Designing a minibinder for a halobacterial UspA protein

A tyrosine sits on a helix of the target, a UspA-family nucleotide-binding protein from Halobacteria, with an isoleucine one turn along and many charged side chains nearby. A 65-residue minibinder meets this site mainly with two helices. Nothing here is measured in a lab: structures and outcomes alike are computed.

Target sequence: MDSILVLISDEEPNDQLLSAAVQYVSGSDTSVVVCRLVDEERYRSGIQQDARSGAEMNSVAELEESAKAEALSVSESAFPADVATTAIGIVGVGPDAVLDIADEYDCDHVFLAGRKRSPVGKALFGDLTQQVVLEFDGPVTIVTSDD

Starting binder: RYSFMRAALEQFEELEKNYKNMTEDQIDQFFDSYYELRDMVRDGEITNEEGVEALAKALEEILNQ

Co-folded model of the target and the binder:
């Protein structure tokens, strides 16, 4: 009945994030949506680069399918087989794309990775993390990791 | 709340069919229109449907230049 959204990244370790999500759903019938987001600026850059130099670009559909395959591989590795999981790859602008997925799959909780705090005591969050925290109507769990 | 890019996927598919016949300026015109409309949708000035219609018209005009 309940669902959580886990937003994964190539840029940050996902192991601690995934362990936290696994522990959160343990002993419940909560399902998990594992989402890999591709920023639309990467899509624009690809089209412009291909137009300029003849390099092969990936379509929106190809980028989403590749991202979905990454999310599926992560999901199968991290979650026990008895946890209902859905793998999503999506091209989009950060918070809007995340909020769309959360709404579509009735996710009432978002899990995402954060960076370790800076030496001056300020949290170092990417723009996406910060925007999701501000815009999602529900709990957001940020899982930080050491180097 | 719904992402404008996802509402406009058909327009991105049309771009993908045509971009090799477009100049860099025409590709830039498409993305400039997209970002302007995306911001208007995000700010609530227009709906996703209104933004998609406007983006489709912008692309059609670019391709007929």
């Amino acid at each position: 009945m309940d669902s959580i959204l886990v937003l994964i990244s190539d840029e940050e370790p996902n192991d601690q994030l995934l362990s936290a999500a696994v522990q959160y759903v343990s002993g419940s019938d909560t399902s998990v949506v594992v989402c890999r987001l591709v920023d639309e600026e990467r899509y624009r850059s690809g089209i412009q680069q291909d137009a300029r130099s003849g390099a092969e670009m990936n379509s929106v559909a190809e980028l989403e399918e590749s991202a979905k395959a990454e999310a599926l591989s992560v999901s199968e590795s991290a979650f026990p087989a008895d946890v209902a999981t859905t793998a999503i790859g999506i091209v989009g602008v950060g918070p809007d794309a995340v909020l769309d997925i959360a709404d579509e799959y009735d996710c009432d909780h978002v899990f995402l990775a954060g960076r370790k705090r800076s030496p001056v005591g300020k949290a170092l969050f990417g723009d996406l993390t910060q925007q999701v925290v501000l815009e999602f109507d529900g709990p957001v769990t940020i899982v930080t990791s050491d180097d | 709340r719904y992402s404008f890019m996802r509402a406009a996927l058909e327009q991105f598919e049309e771009l993908e069919k045509n971009y090799k016949n477009m100049t860099e300026d025409q590709i830039d015109q498409f993305f400039d229109s997209y970002y302007e409309l995306r911001d208007m949708v995000r700010d609530g000035e227009i709906t996703n449907e209104e933004g998609v219609e406007a983006l489709a018209k912008a692309l059609e005009e670019i391709l007929n230049q």

Each variant is made from the best design so far and compared with it. Every swap is in the binder.

Would swapping tyrosine 19 to lysine, in the first helix, hurt the binder's grip?

Prediction: No, it would improve it. The tyrosine hydrogen-bonds to the target's Asp50 and packs against it, Ile47, Ala51 and Met57. Lysine gives up the last two but forms a salt bridge with Asp50, while the binder's Lys20 gains contacts with the target's Gly54 and Glu56. A positive charge probably suits this acidic patch. The swap is kept.

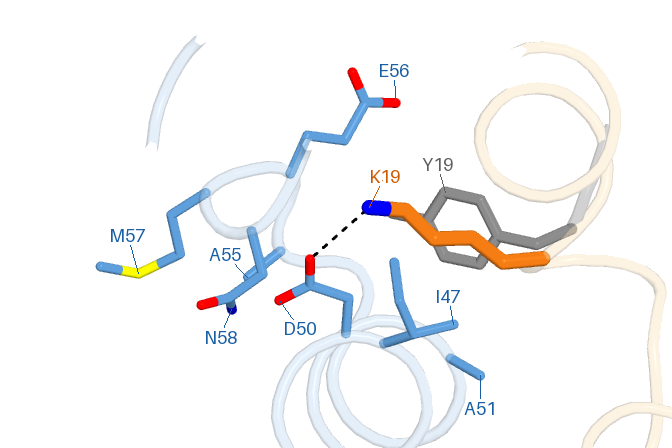
Tyrosine 19 to lysine, with the old side chain gray, the new one orange and target residues, including Ile47, Asp50 and Glu56, blue. Each close-up shows one of several predicted models, with close polar atoms joined by dashes; the description keeps to bonds found in a majority of the models.

How should aspartate 28 to leucine, in the second helix, rank against the best design so far?

Prediction: Far below it, with no reliable placement on the target. The aspartate makes a salt bridge with the target's Arg44 and a hydrogen bond to Gln48. Leucine can do neither, which probably leaves those polar groups unsatisfied.

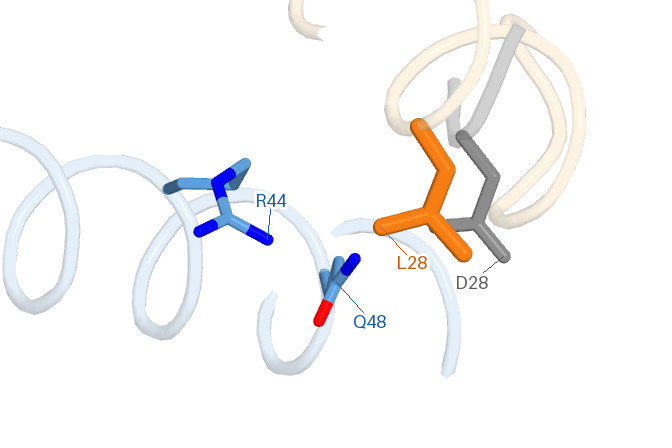
Aspartate 28 to leucine, beside the target's Arg44 and Gln48.

How would you describe the impact of tyrosine 34 to lysine, in the second helix?

Prediction: Negative, most likely. The tyrosine both hydrogen-bonds to and packs against the target's Glu40. Lysine makes a salt bridge instead, but the binder shifts, and its Met5 trades the target's Glu40, Tyr43 and Val91 for Val93 and Asp96. The ring may help seat the binder.

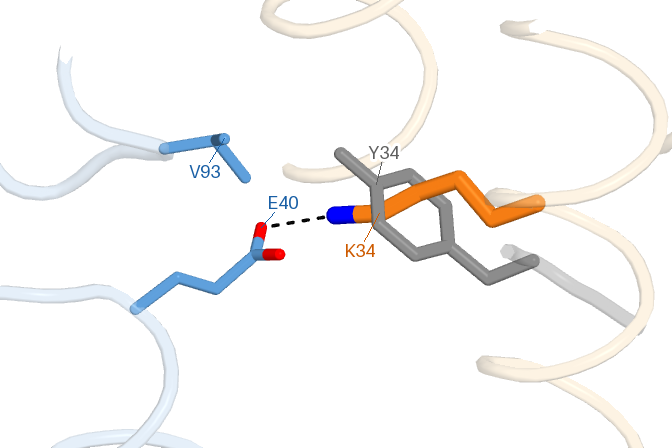
Tyrosine 34 to lysine, near the target's Glu40 and Val93.

Would serine 3 to phenylalanine, in the opening loop, weaken the hold on the target?

Prediction: Yes, it would. The backbone hydrogen bond to the target's Asp100 survives, and the ring adds packing on Ile90, Gly92, Ala97 and Asp100. Farther away, though, the binder's Glu24 loses its salt bridge with the target's Arg52. The local contacts alone do not explain the decline.

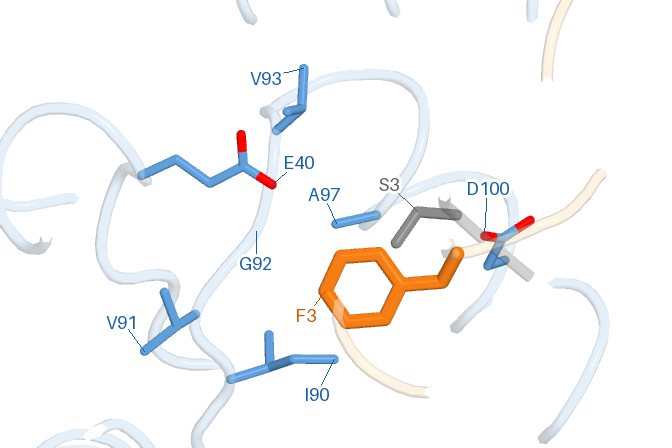
Serine 3 to phenylalanine, among the target's Ile90, Gly92, Ala97 and Asp100.

Where should lysine 19 to glutamine rank?

Prediction: Far below the best design so far, with no dependable bound arrangement. Glutamine cannot reproduce the lysine's salt bridge with the target's Asp50. The uncharged starting tyrosine also works here, so glutamine may suffer from offering neither a charge nor a broad packing surface for the target's Ile47.

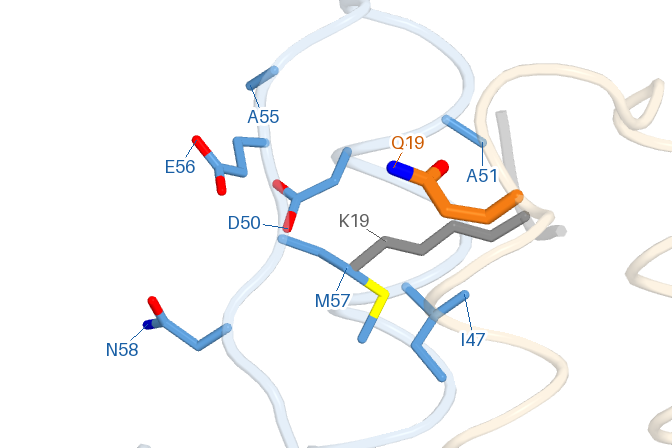
Lysine 19 to glutamine, near the target's Ile47 and Asp50.

What is the impact of arginine 6 to lysine together with phenylalanine 12 to methionine, both in the first helix?

Prediction: Strongly negative, leaving the binder's position uncertain. Arg6 pairs with the target's Glu64 and hydrogen-bonds to the Val91 backbone, while Phe12 rests on the target's Tyr43. Lysine offers fewer hydrogen-bonding options and methionine has no ring, but this variant cannot separate their effects.

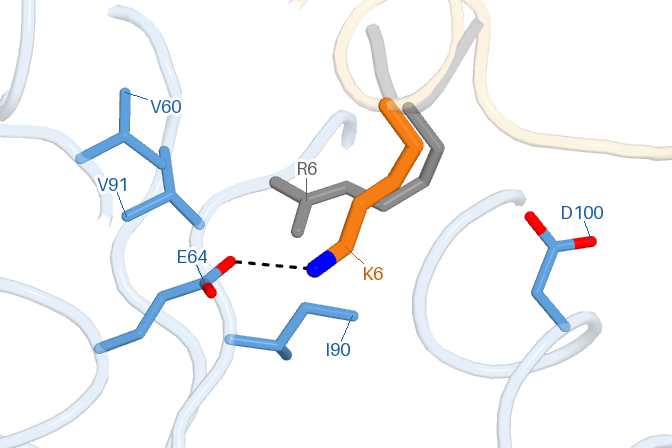
Arginine 6 to lysine, near the target's Glu64 and Val91.

Would glutamate 16 to valine, in the first helix, hurt binding?

Prediction: Yes, severely, and no convincing complex emerges. The glutamate packs on the target's Tyr43 and Ser59 and hydrogen-bonds to Tyr43 and the Val60 backbone. Short, nonpolar valine cannot make those bonds and is less suited to a helix, so both could contribute.

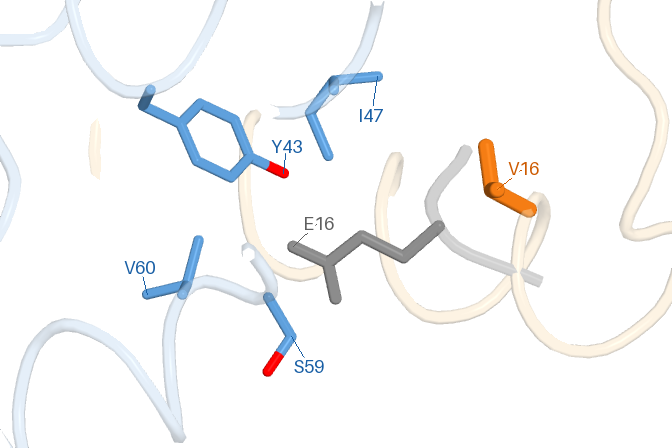
Glutamate 16 to valine, overlaid on the earlier design's pose beside the target's Tyr43, Ser59 and Val60.

How should arginine 6 to asparagine, combined with arginine 42 to serine in the second helix, be ranked?

Prediction: Below the best design so far. Asn6 makes no lasting contact, giving up the target's Glu64 and Val91. Ser42 only grazes the target's Asp96, where arginine makes a salt bridge. Losing reach and positive charge beside acidic residues is the likely cost, though neither swap is isolated.

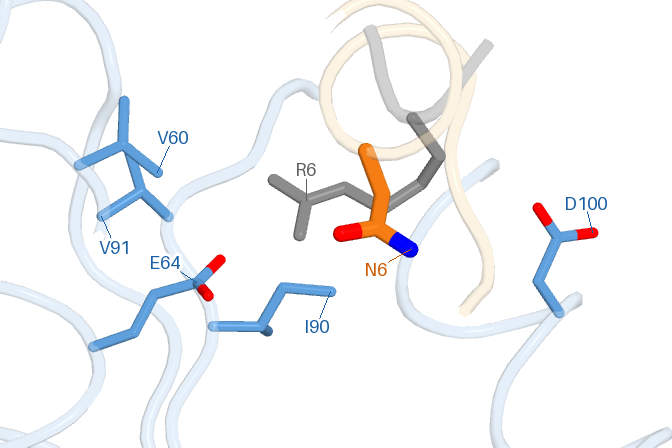
Arginine 6 to asparagine, near the target's Glu64 and Val91.

What effect do arginine 1 to lysine, at the chain's start, and leucine 15 to isoleucine, in the first helix, have together?

Prediction: A very negative one, with no trustworthy pose. Arg1 only brushes the target's Asp100 and Asp103, while Leu15 packs on the target's Ile47. Isoleucine branches closer to the backbone and might disturb that fit, but the blame cannot be assigned from this pair.

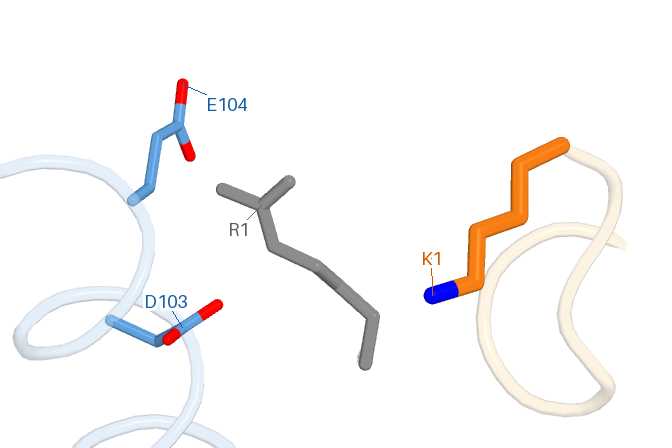
Arginine 1 to lysine, overlaid on the earlier design's pose near the target's Asp103 and Glu104.

Would tyrosine 34 to leucine loosen the binder's grip?

Prediction: Yes, greatly, and the binder finds no clear seat. Leucine cannot hydrogen-bond to the target's Glu40. Since lysine offers a polar partner and also falls short, the position seems to need tyrosine's combination of ring and hydroxyl.

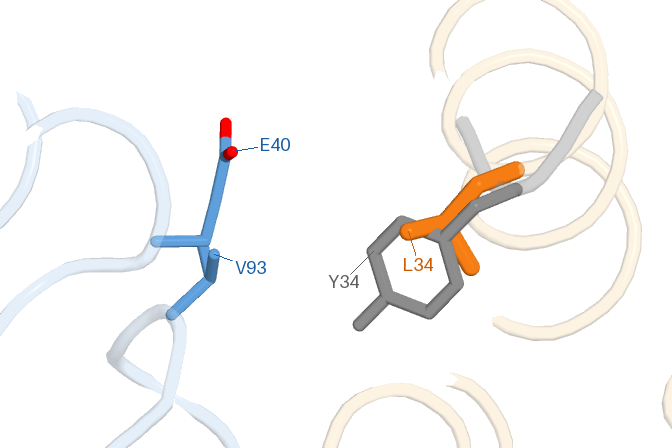
Tyrosine 34 to leucine, near the target's Glu40 and Val93.

Where does leucine 15 to proline, paired with isoleucine 27 to glutamine in the second helix, rank?

Prediction: Far below the best design so far, without a credible bound structure. Both original residues pack on the target's Ile47, and Ile27 also touches Gln48. Proline tends to break helices and glutamine makes a hydrophobic contact polar, so either could be responsible.

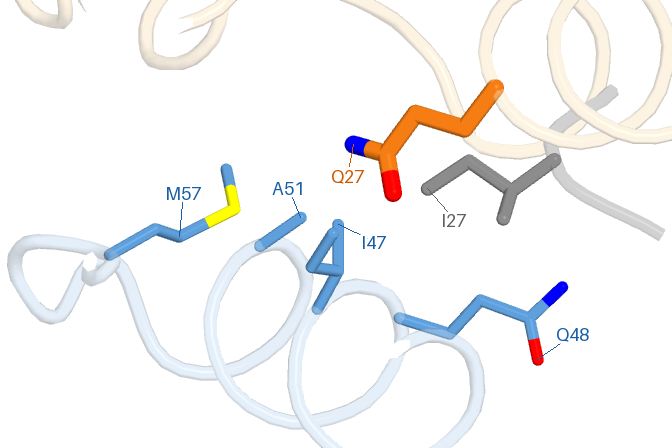
Isoleucine 27 to glutamine, near the target's Ile47 and Gln48.

How would you describe the impact of phenylalanine 12 to methionine alone?

Prediction: Strongly negative, with the placement again unresolved. Flexible methionine may fit the target's Tyr43 less well than the phenylalanine does, though the contacts give no firm reason. This swap is enough to account for the earlier result with arginine 6 to lysine, whose own effect remains unknown.

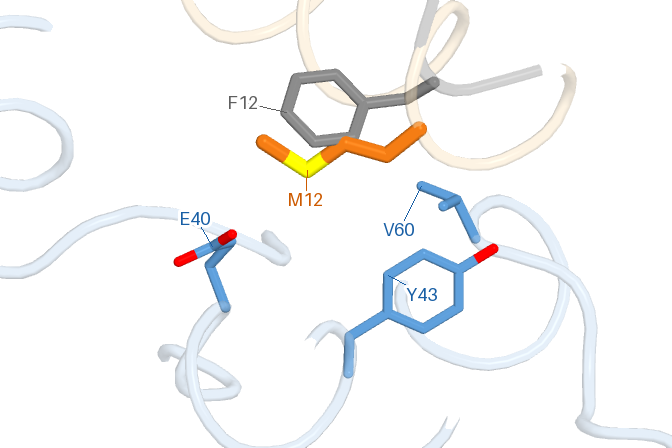
Phenylalanine 12 to methionine, beside the target's Tyr43 and Val60.

Would glutamate 24 to aspartate, early in the second helix, hurt binding?

Prediction: No, it would improve it. The shorter acid retains the salt bridge with the target's Arg52, and a backbone hydrogen bond to Gln48 appears. The binder's Lys19 now packs on the target's Ala51 and takes over from Lys20 in pairing with Glu56. The shorter reach may let this end settle closer. This swap joins Lys19 in the best design so far.

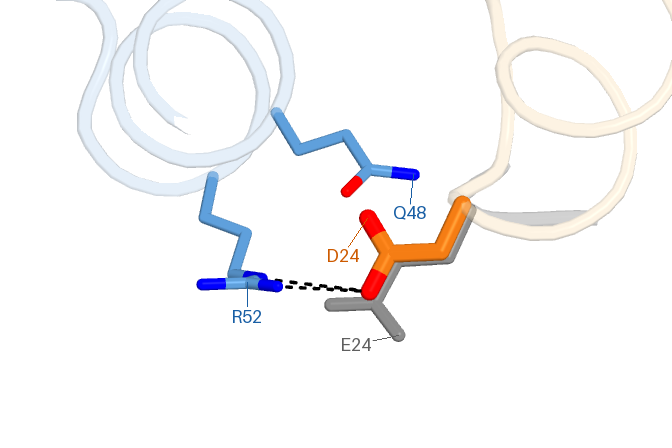
Glutamate 24 to aspartate, beside the target's Gln48 and Arg52.

How does tyrosine 34 to lysine rank now that the binder carries Asp24?

Prediction: Far below the best design so far. The salt bridge with the target's Glu40 forms again, and again the binder shifts. Its Met5 leaves the target's Tyr43 and Val91, and its Ser3 loses the backbone bond to Asp100. The charge pair apparently cannot replace the ring's support.

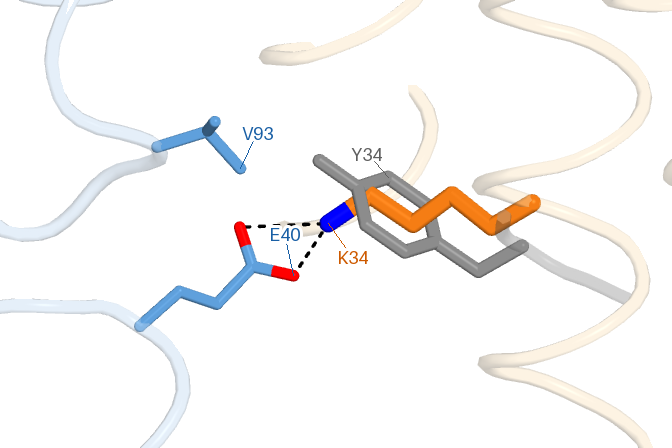
Tyrosine 34 to lysine, with the target's Glu40 and Val93.

What is the impact of glutamate 16 to asparagine with phenylalanine 31 to arginine in the second helix?

Prediction: Very negative, with no well-defined complex. Asparagine may be too short for the glutamate's bonds to the target's Tyr43 and Val60. Phe31 packs on the target's Tyr43 and Arg44, so arginine there would bring like charges together. Either swap could explain the result.

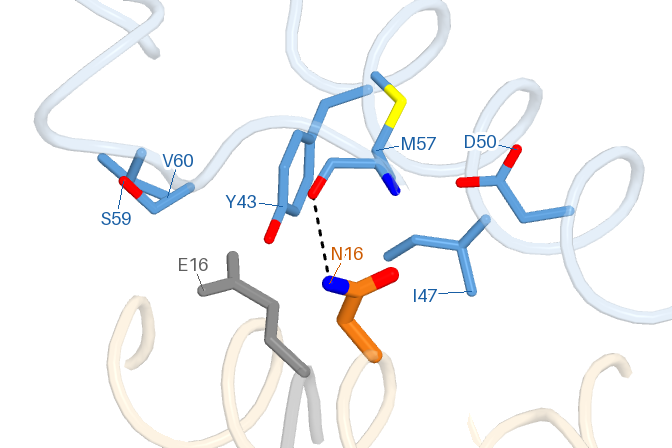
Glutamate 16 to asparagine, near the target's Tyr43, Ser59 and Val60.

Would phenylalanine 12 to threonine, with lysine 20 to leucine in the loop between the helices, hurt the grip?

Prediction: No, it would improve it. Thr12 still packs on the target's Tyr43, so a ring is not essential there. Leu20 rests against the target's Ala51, which the lysine hardly reaches. The binder's Tyr35 gains a hydrogen bond to the target's Glu41 backbone, while Arg6 loses its bond to Val91. Added hydrophobic contact may help, but neither swap can be credited alone. Both are kept.

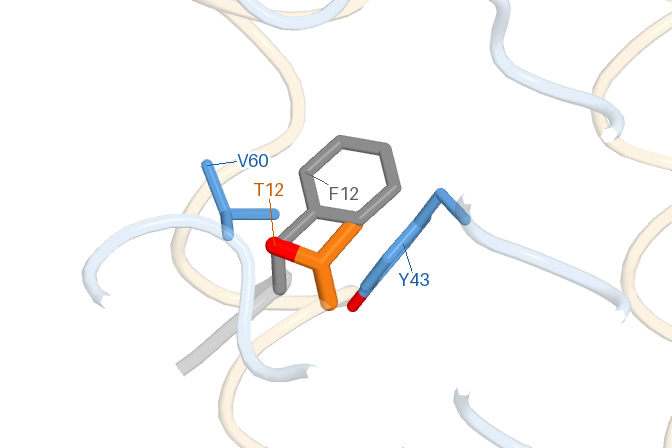
Phenylalanine 12 to threonine, beside the target's Tyr43 and Val60.

How should aspartate 28 to glutamine be ranked?

Prediction: About level with the best design so far, which keeps its aspartate. Glutamine replaces the salt bridge to the target's Arg44 with a hydrogen bond and loses the bond to Gln48. Set beside the leucine variant, this suggests that a polar partner for Arg44 matters more than charge.

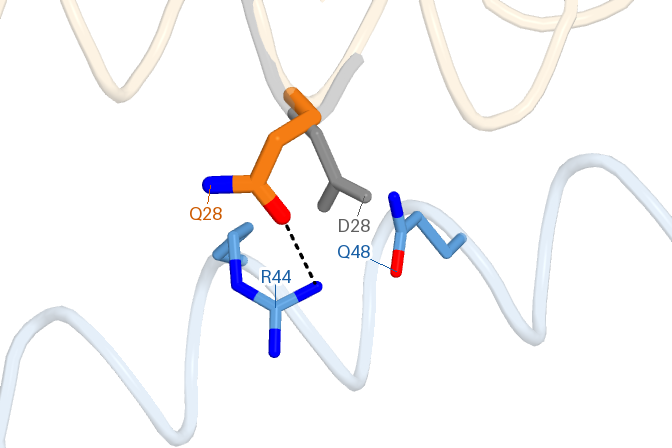
Aspartate 28 to glutamine, beside the target's Arg44 and Gln48.

What effect does methionine 5 to tyrosine, in the first helix, have alongside isoleucine 27 to leucine?

Prediction: A strongly negative one, with no reliable docking. Met5 packs on the target's Tyr43 and Val91, and Ile27 on its Ile47 and Gln48. A rigid ring might crowd the first spot, or different branching might spoil the second.

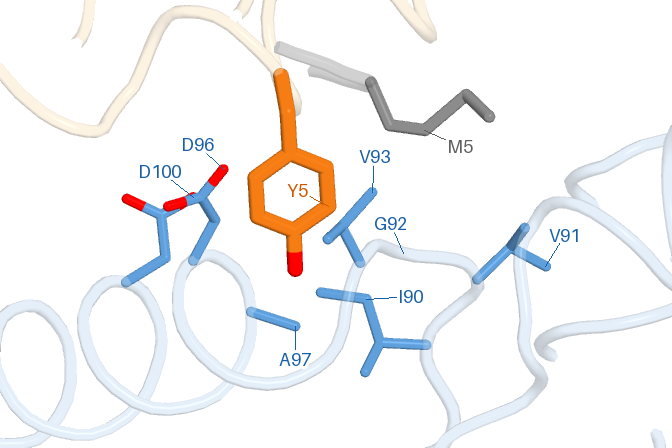
Methionine 5 to tyrosine, near the target's Val91, Val93 and Asp96.

The best design overall carries Thr12, Lys19, Leu20 and Asp24. It is predicted to bind far better than the start, with a confidently modelled interface.

Final binder: RYSFMRAALEQTEELEKNKLNMTDDQIDQFFDSYYELRDMVRDGEITNEEGVEALAKALEEILNQ

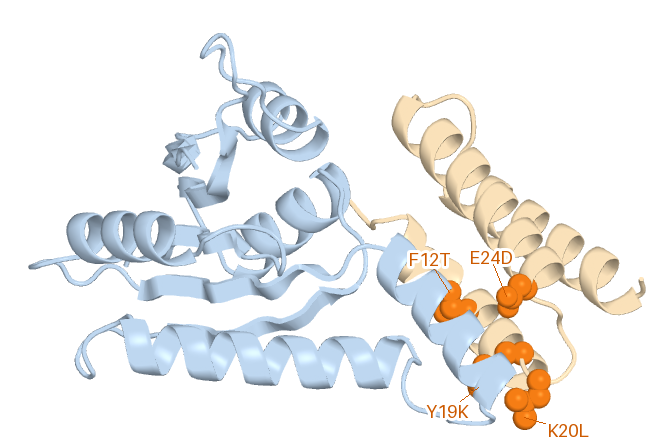
The final complex, with the target pale blue, the binder pale orange and the side chains that differ from the start as orange spheres.

What does this target want from a binder?

The predictions favor close packing around the target's Tyr43 and Ile47. The binder's Met5, Thr12 and Phe31 cover the tyrosine, with Glu16 supplying hydrogen bonds, while Leu15, Ile27 and the stalk of Lys19 cover the isoleucine. Leu20 extends the cover to the target's Ala51. Positions 5, 15, 27 and 31 change only in paired swaps, so their individual needs are less certain.

Around this core, the predictions favor matched polar partners: lysine at binder position 19 near the target's Asp50 and Glu56, a short acid at 24 for Arg52, aspartate or glutamine at 28 for Arg44, and tyrosine at 34 for Glu40. The binder's Arg6, Arg38 and Arg42 add salt bridges to the target's Glu64, Glu40 and Asp96, respectively.

They disfavor nonpolar replacements at binder positions 16, 28 and 34, phenylalanine at 3, methionine at 12 and glutamine at 19. They also disfavor lysine at 34, where a new salt bridge comes with a shifted binder and lost packing.